Shaping a nanobody to fit a DUF4783 domain

The binder covers a surface built mostly from β-strands, where aromatic rings lie among lysines and small polar side chains. The target is a DUF4783 domain-containing protein from the Bacteroidota/Chlorobiota group. All structures and effects on binding here are computed, and none has been tested experimentally.

Target sequence: MKTSLNIFLLVVLFFGAMSQSYAQDKFEDEPQVIFNKIESGIKEFDVNRFSDYFQSETFVSFINGVSGSFSSNQLFFIVQDFINSYKPISFRITKISSGPQYSFATGFYNYSYEGIKGVAKFYISLKTENGSWRISQISIN

Starting nanobody: QVQLQESGGGLVQAGGSLRLSCAASGNISSTDAMGWYRQAPGKEREFVAAIFIGDITYYADSVKGRFTISRDNAKNTVYLQMNSLKPEDTAVYYCASLDEDYWGQGTQVTVSS

Predicted structure:
């Protein structure tokens, strides 16, 4: 009886710890992981790869004229529509600057818009929010 | 090319204030994201503050609540308002683009006790 109860308690604590650890790992991703997901998501036309990192309101400024703060749900479609129309030929981070409370990346977005090639410079910044790194701002101009 | 020129440094007593300016000229499309850095003698250069398009701002923990970064797009100028200055704020302050491709020459800030 005591052995069976102890095993049951250990199993419950183990599953509880796994569940909590899995949830925290997703929200405790370091800036480099987040920047890698943004880079791959843009290259693959898949905003889902990084949309979980949007803040409740995130500022954007895009060469198509979209500028302002948007909810995460609005921003999903704004970014998806942007990369579908300004199709990425290449997206390369050239500099990252990081500290305890900030991180930002910059680089170049080479695109094709209606068959015409162009180059935009991007800046992406991250801030901590309740102990988790989140996307605070995206500019592509 | 971008040219960056800092001004507004000087000597001030602890608790005092200074306002630094960074005027940009040339190809100003490269100035959408700007920052201030500082370097004290014998120390590595450190990030102080940044401002992005849309006036989104970032601060080093050591200056939060005391320093304010802002910009005037009509003048192509970025400012650093420094309040409640401490001797530890003594450094050469540099304006730079956040891609670190363009740097000003620096302006000295000295805070006496």
């Amino acid at each position: 009886m005591k052995t069976s109860l102890n095993i049951f308690l250990l199993v419950v604590l183990f599953f509880g710890a796994m569940s909590q650890s899995y949830a925290q790992d997703k929200f405790e991703d370091e800036p480099q992981v987040i920047f890698n997901k943004i880079e791959s998501g843009i290259k693959e036309f898949d905003v889902n790869r990084f949309s979980d990192y949007f803040q409740s309101e995130t500022f954007v400024s895009f060469i198509n004229g979209v500028s302002g703060s948007f909810s995460s749900n609005q921003l999903f479609f704004i970014v998806q529509d942007f990369i579908n129309s300004y199709k990425p030929i290449s997206f390369r981070i050239t500099k990252i600057s990081s500290g305890p409370q900030y991180s930002f990346a910059t680089g170049f977005y080479n695109y094709s818009y209606e068959g015409i090639k162009g180059v935009a410079k991007f800046y992406i910044s991250l801030k901590t929010e309740n102990g988790s790194w989140r996307i605070s701002q995206i500019s592509i101009n | 090319q971008v040219q960056l020129q800092e001004s507004g440094g000087g000597l001030v007593q602890a608790g005092g204030s200074l306002r630094l300016s960074c005027a940009a000229s040339g190809n100003i499309s490269s100035t959408d994201a700007m920052g201030w850095y500082r370097q004290a003698p014998g120390k590595e250069r450190e990030f102080v503050a940044a401002i992005f398009i849309g006036d989104i701002t970032y601060y080093a923990d050591s200056v939060k609540g005391r320093f304010t970064i802002s910009r005037d797009n009509a003048k192509n100028t970025v400012y650093l308002q420094m309040n409640s200055l401490k001797p530890e704020d003594t450094a050469v302050y540099y304006c730079a683009s956040l891609d670190e491709d363009y740097w000003g020459q620096g302006t000295q800030v000295t805070v006496s006790s």

Numbering runs sequentially along each chain, without an antibody scheme. Replacements are always in the binder, and each round is made from, and compared with, the best design so far.

Problem 1. Should Y58D with E100D be avoided?

Solution. No, predicted binding rises sharply, and both carry forward. In CDR2, Y58 lies against the target's Y102, S125 and K127. Aspartate instead forms a salt bridge with K127 and hydrogen bonds to Y102 and S125. Position 100, in CDR3, only grazes target K95 either way. The whole binder also shifts, bringing its D32 to target K121, so the gain may not be local.

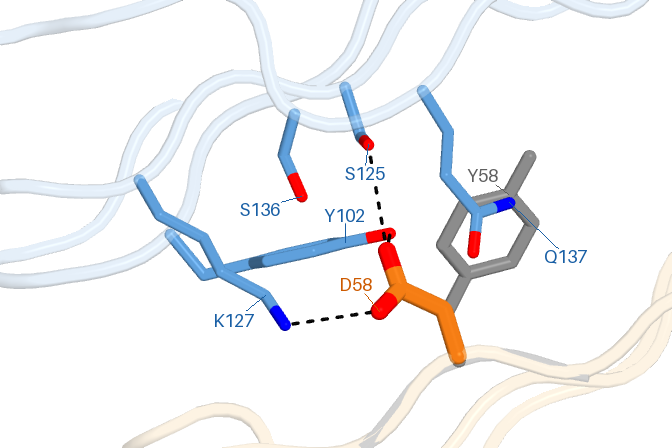
Y58D near target Y102, S125 and K127, with the old binder laid onto the new pose, the old side chain gray, the new one orange and target residues blue. These views use one predicted model apiece and draw its polar contacts as dashes; the description keeps to bonds found in a majority of the models.

Problem 2. Briefly: I53L plus D58L, and binding?

Solution. The pair greatly improves it in the model and is kept. In CDR2, L53 retains isoleucine's contacts with target K121 and Y123 and adds N141, including a backbone hydrogen bond. L58 gives up the salt bridge but meets target F104, as binder F47 and F52 now do. Burying that greasy ring may outweigh the lost charge pair.

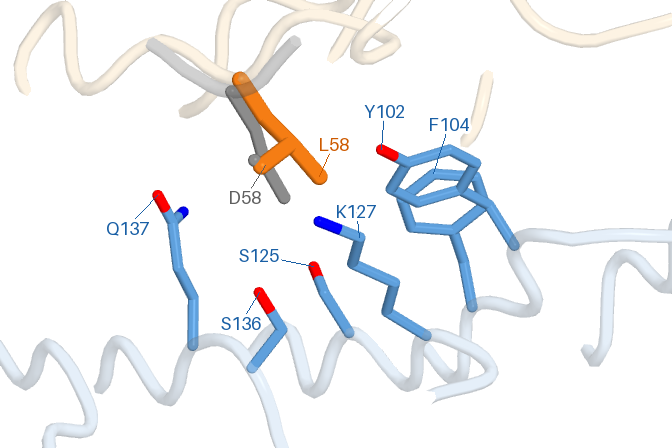
D58L beside target Y102, F104, K127 and Q137.

Problem 3. Quick sanity check on F52W with L58N: gain, loss, or wash?

Solution. A large predicted loss. Tryptophan touches target F104 and Y123, just as F52 does. N58 hydrogen-bonds to target S125 and Q137 but leaves F104, and binder L53 loses its bond to N141. The polar gains apparently do not cover these costs.

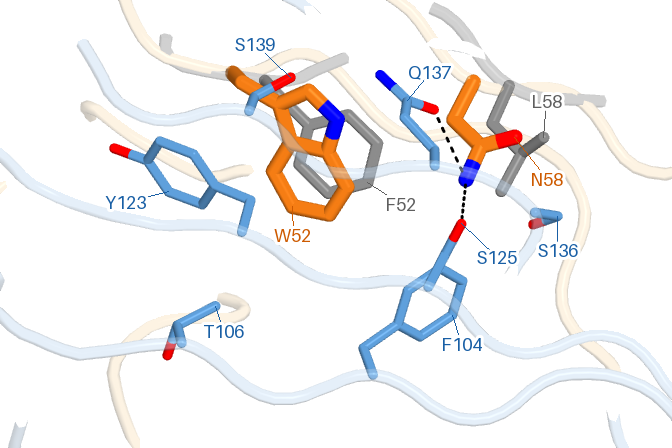
F52W and L58N among target F104, Y123, S125 and Q137.

Problem 4. Does the variant with F52Y, S97A, L98I and D100Q retain less affinity than the best design so far?

Solution. Yes, far less is predicted. Y52 gains hydrogen bonds to target Q137 and S139, but both it and I98 lose F104. Backbone bonds from CDR3 to target K95 and T106 also go. Uncovering F104 is a plausible cause, though no replacement is tested alone.

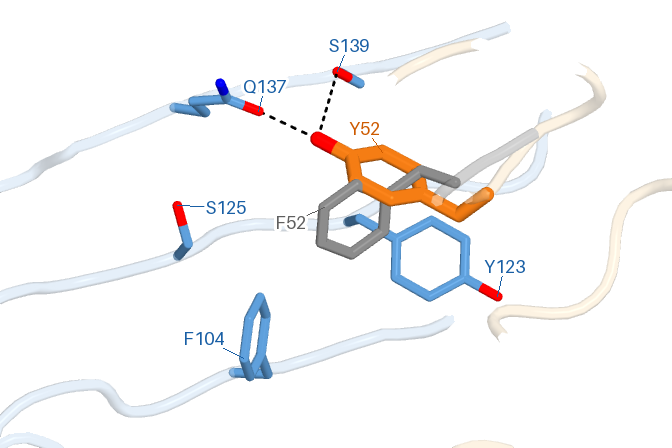
F52Y near target F104, Y123, Q137 and S139.

Problem 5. Should L53V, I56F, L58D and D100E together be avoided?

Solution. Yes, modelled binding drops steeply. The shorter V53 keeps target Y123 but loses K121 and N141, while F56 trades S61 for Q137. D58 regains K127 at the expense of F104, and E100 loses a backbone bond to K95. The restored salt bridge does not rescue this combination.

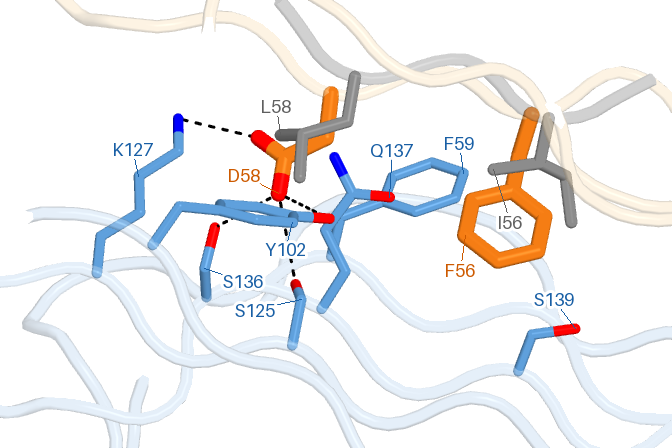
L58D and I56F near target F59, Y102, K127 and Q137.

Problem 6. Briefly: F52W plus D101G, and binding?

Solution. The pair is predicted to impair it. The bulkier W52 leaves target F104 for K121 and F122, still touching Y123, and binder L53 loses its bond to N141. Position 101 hardly meets the target either way, although glycine could loosen CDR3.

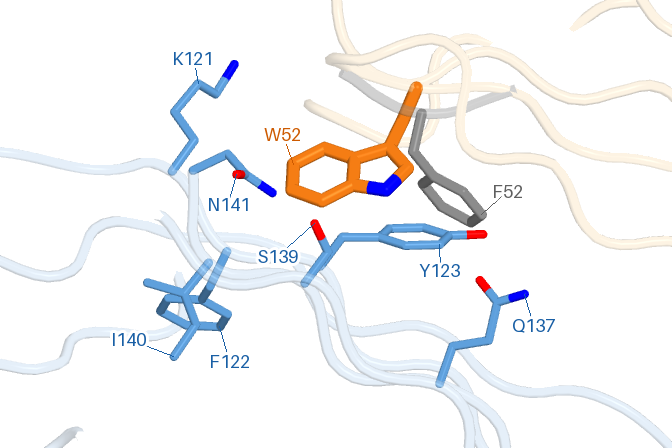
F52W beside target K121, F122 and Y123.

Problem 7. Quick sanity check on L53I with L58F: gain, loss, or wash?

Solution. A predicted wash, so neither is kept. F58 adds target Y102, S125 and S136 to leucine's F104 and Q137. I53 touches the same residues as L53 but lacks the backbone bond to N141. A gain and a loss may cancel, or both may be neutral.

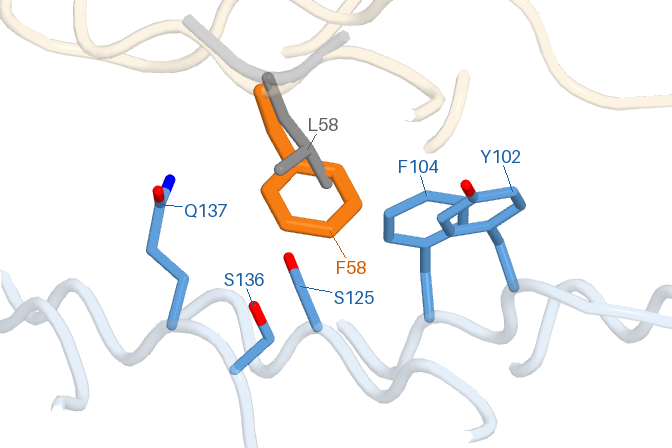
L58F among target Y102, F104, S125, S136 and Q137.

Problem 8. Does the variant with L53V, I56V, L58Y and D100E retain less affinity?

Solution. Yes, much less in the model. Y58 makes broad contact and hydrogen-bonds to target S125 and S136, but the binder shifts. V53 moves from target K121, Y123 and N141 to F59 and S61, V56 loses S61, and E100 loses the backbone bond to K95. Binder D32 also parts from K121, so the grip around that lysine seems to suffer.

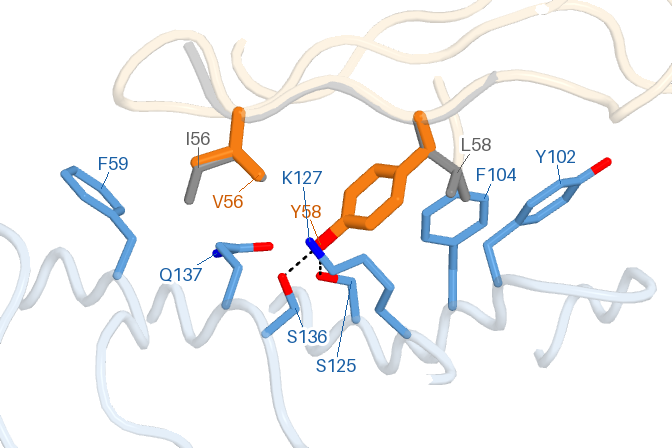
L58Y and I56V near target F59, Y102, S125 and S136, with the old binder laid onto the new pose.

Problem 9. Should L98M with D99W be avoided?

Solution. Yes, expected binding falls heavily. M98 still touches target F104 but loses the backbone bond to T106. W99 spreads across the strands, yet gives up aspartate's salt bridge to K121 and hydrogen bond to Y123. Bulk seems a poor substitute for an acid here.

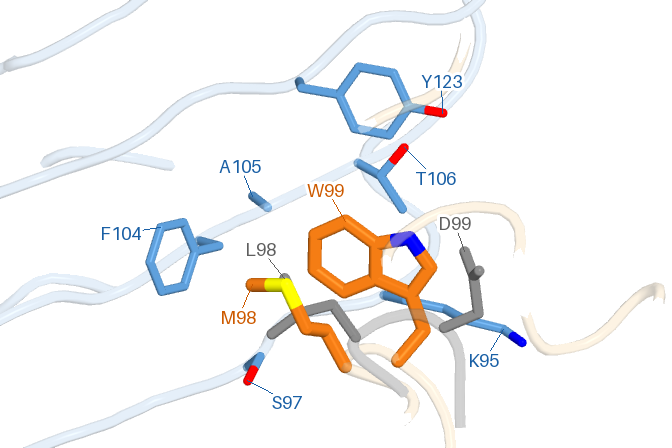
D99W and L98M near target K95, F104, T106 and Y123.

Problem 10. Briefly: S30G, L58F, D99E and D100E, and binding?

Solution. They improve it in the model, and all carry forward. F58 again fills out the patch by target Y102 and F104, now with L53 in place. The longer E99 keeps aspartate's bonds to K121 and Y123 and also reaches T106. Position 30, in CDR1, has no lasting contact before or after, and E100 merely brushes K95. F58 and E99 are the likeliest contributors, but neither is isolated.

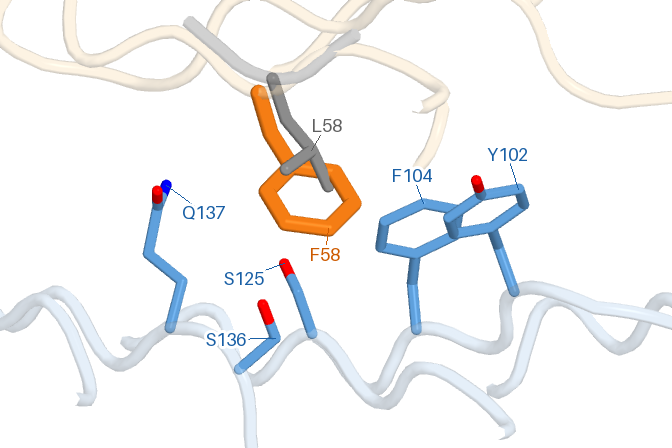
L58F against target Y102, F104, S125, S136 and Q137.

Problem 11. Quick sanity check on L53V with F58Y: gain, loss, or wash?

Solution. A large predicted loss. The model cannot place this binder reliably, so there are no new contacts to explain it. Valine shortens the side chain that reaches target N141, and tyrosine adds a hydroxyl needing a partner; either might matter.

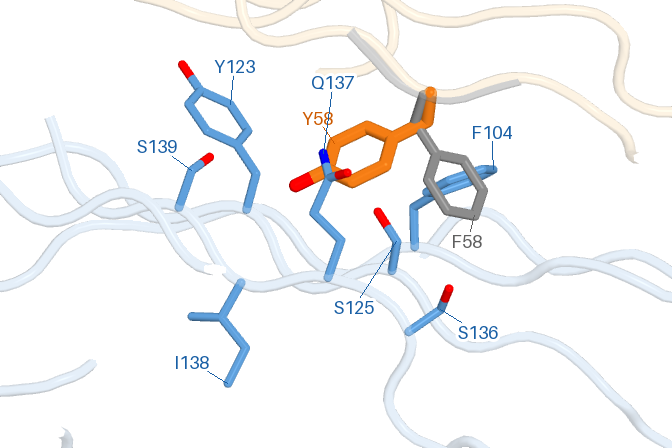
F58Y near target F104, S125 and Q137, with the variant laid onto the earlier design's pose.

Problem 12. Does the variant with E99D and E100P retain less affinity?

Solution. Yes, far less is predicted, and its position on the target is uncertain. Aspartate at 99 sits well in earlier designs, so suspicion falls on proline, which restricts the backbone and could distort CDR3.

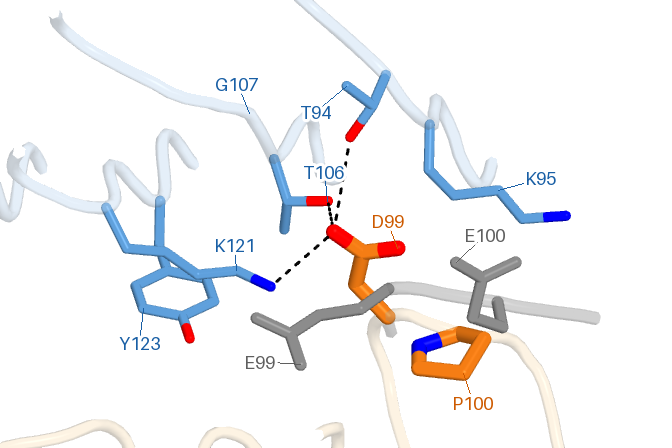
E99D and E100P near target K95, T106, K121 and Y123.

Problem 13. Should G30S, L53V, F58Y and E99D together be avoided?

Solution. Yes, computed binding drops sharply. The binder shifts, with V53 again moving to target F59 and S61. Y58 hydrogen-bonds to S125 but leaves F104. D99 keeps the K121 salt bridge while losing T106 and Y123, and S30 only skims Y123. As in round 8, V53 and Y58 together accompany a displaced pose.

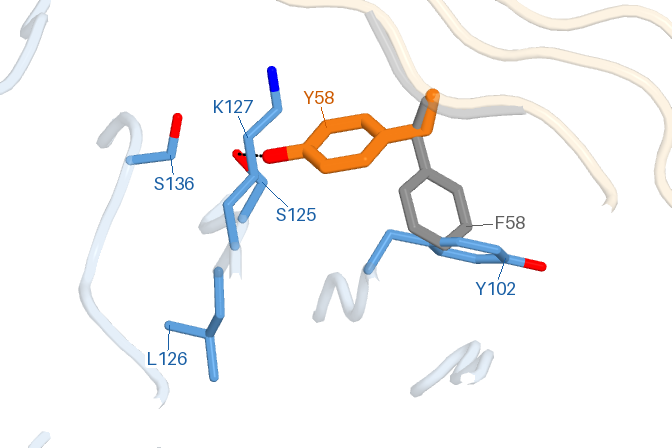
F58Y near target Y102, S125 and K127, with the old binder laid onto the new pose.

Problem 14. Briefly: L98S plus D101G, and binding?

Solution. They severely impair it in the model, which finds no trustworthy arrangement. Serine removes the leucine that covers target F104, a plausible cause, though added flexibility from glycine cannot be excluded.

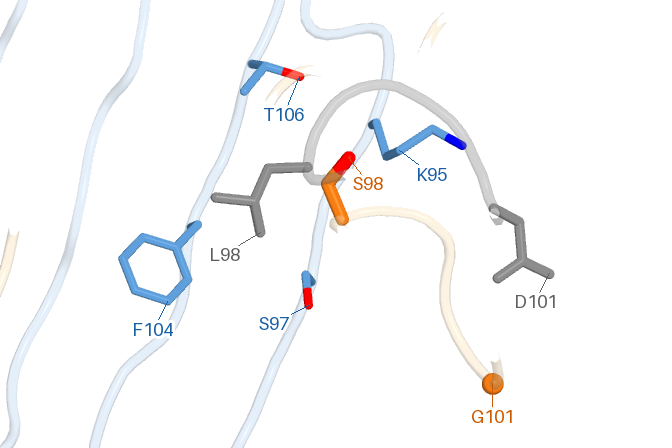
L98S and D101G near target K95, F104 and T106.

Problem 15. Quick sanity check on G30S, L53V, I56F and E99D: gain, loss, or wash?

Solution. A predicted loss. V53 loses target K121 and N141, and D99 keeps its polar bonds but loses T106. F56 adds target F59, while S30 makes no stable contact. The shorter side chains at 53 and 99 may simply fill the interface less well.

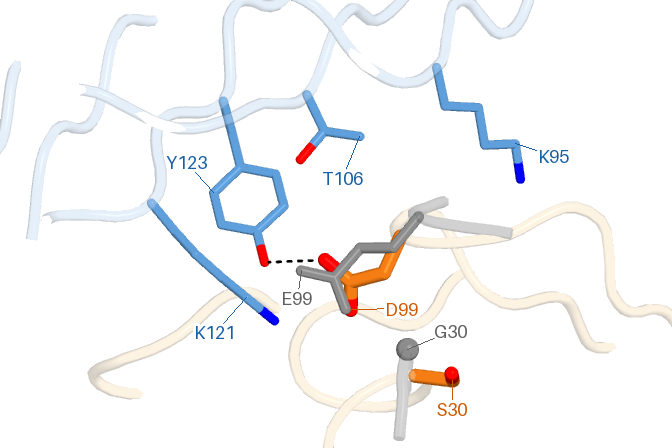
E99D and G30S with target K95, T106, K121 and Y123.

Problem 16. Does the variant with F52L and E99S retain less affinity?

Solution. Yes, much less is predicted, with no dependable pose to inspect. The pair removes both the ring touching target F104 and Y123 and an acid paired with K121, and either could be responsible.

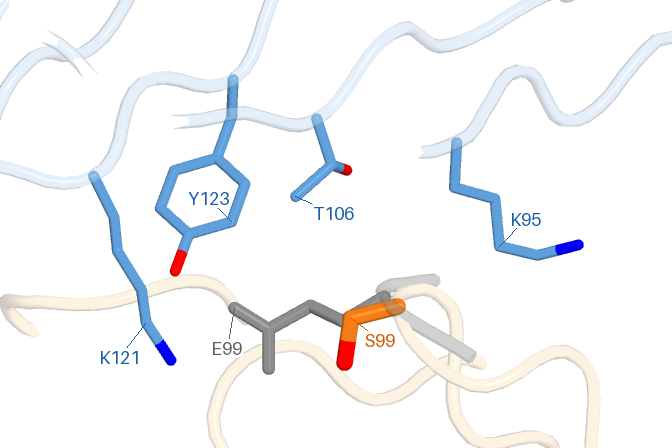
E99S near target T106, K121 and Y123, with the variant laid onto the earlier design's pose.

The best design overall comes from round 10. It differs from the start by S30G, I53L, Y58F and D99E, has a confidently modelled interface, and is predicted to bind far better.

Final nanobody: QVQLQESGGGLVQAGGSLRLSCAASGNISGTDAMGWYRQAPGKEREFVAAIFLGDITFYADSVKGRFTISRDNAKNTVYLQMNSLKPEDTAVYYCASLEEDYWGQGTQVTVSS

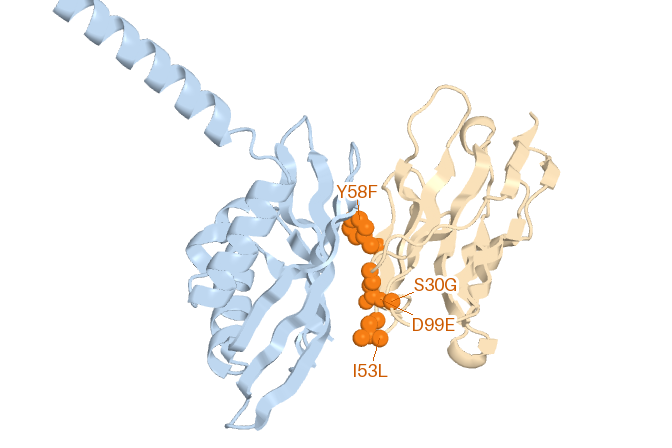
The whole final complex, with the target pale blue, the binder pale orange and side chains that differ from the start as orange spheres.

The predictions favor hydrophobic cover for target F104, supplied by binder F47, F52, L98 and F58, with F47 and F58 also meeting Y102. They favor leucine at binder 53, reaching target Y123 and N141, and retain I56 beside S61 and S139. Target K121 suits acidic partners: binder D32 and aspartate or glutamate at 99, where the acid also bonds to Y123. Binder D61 pairs with target K127, while positions 30 and 100 make little direct contact.

The predictions disfavor combinations that put valine at 53, replace F52 or L98, remove the acid at 99 or put proline at 100. They also caution against trading contact with F104 for polar bonds at 58. Since every round combines replacements, these preferences for individual positions remain inferences.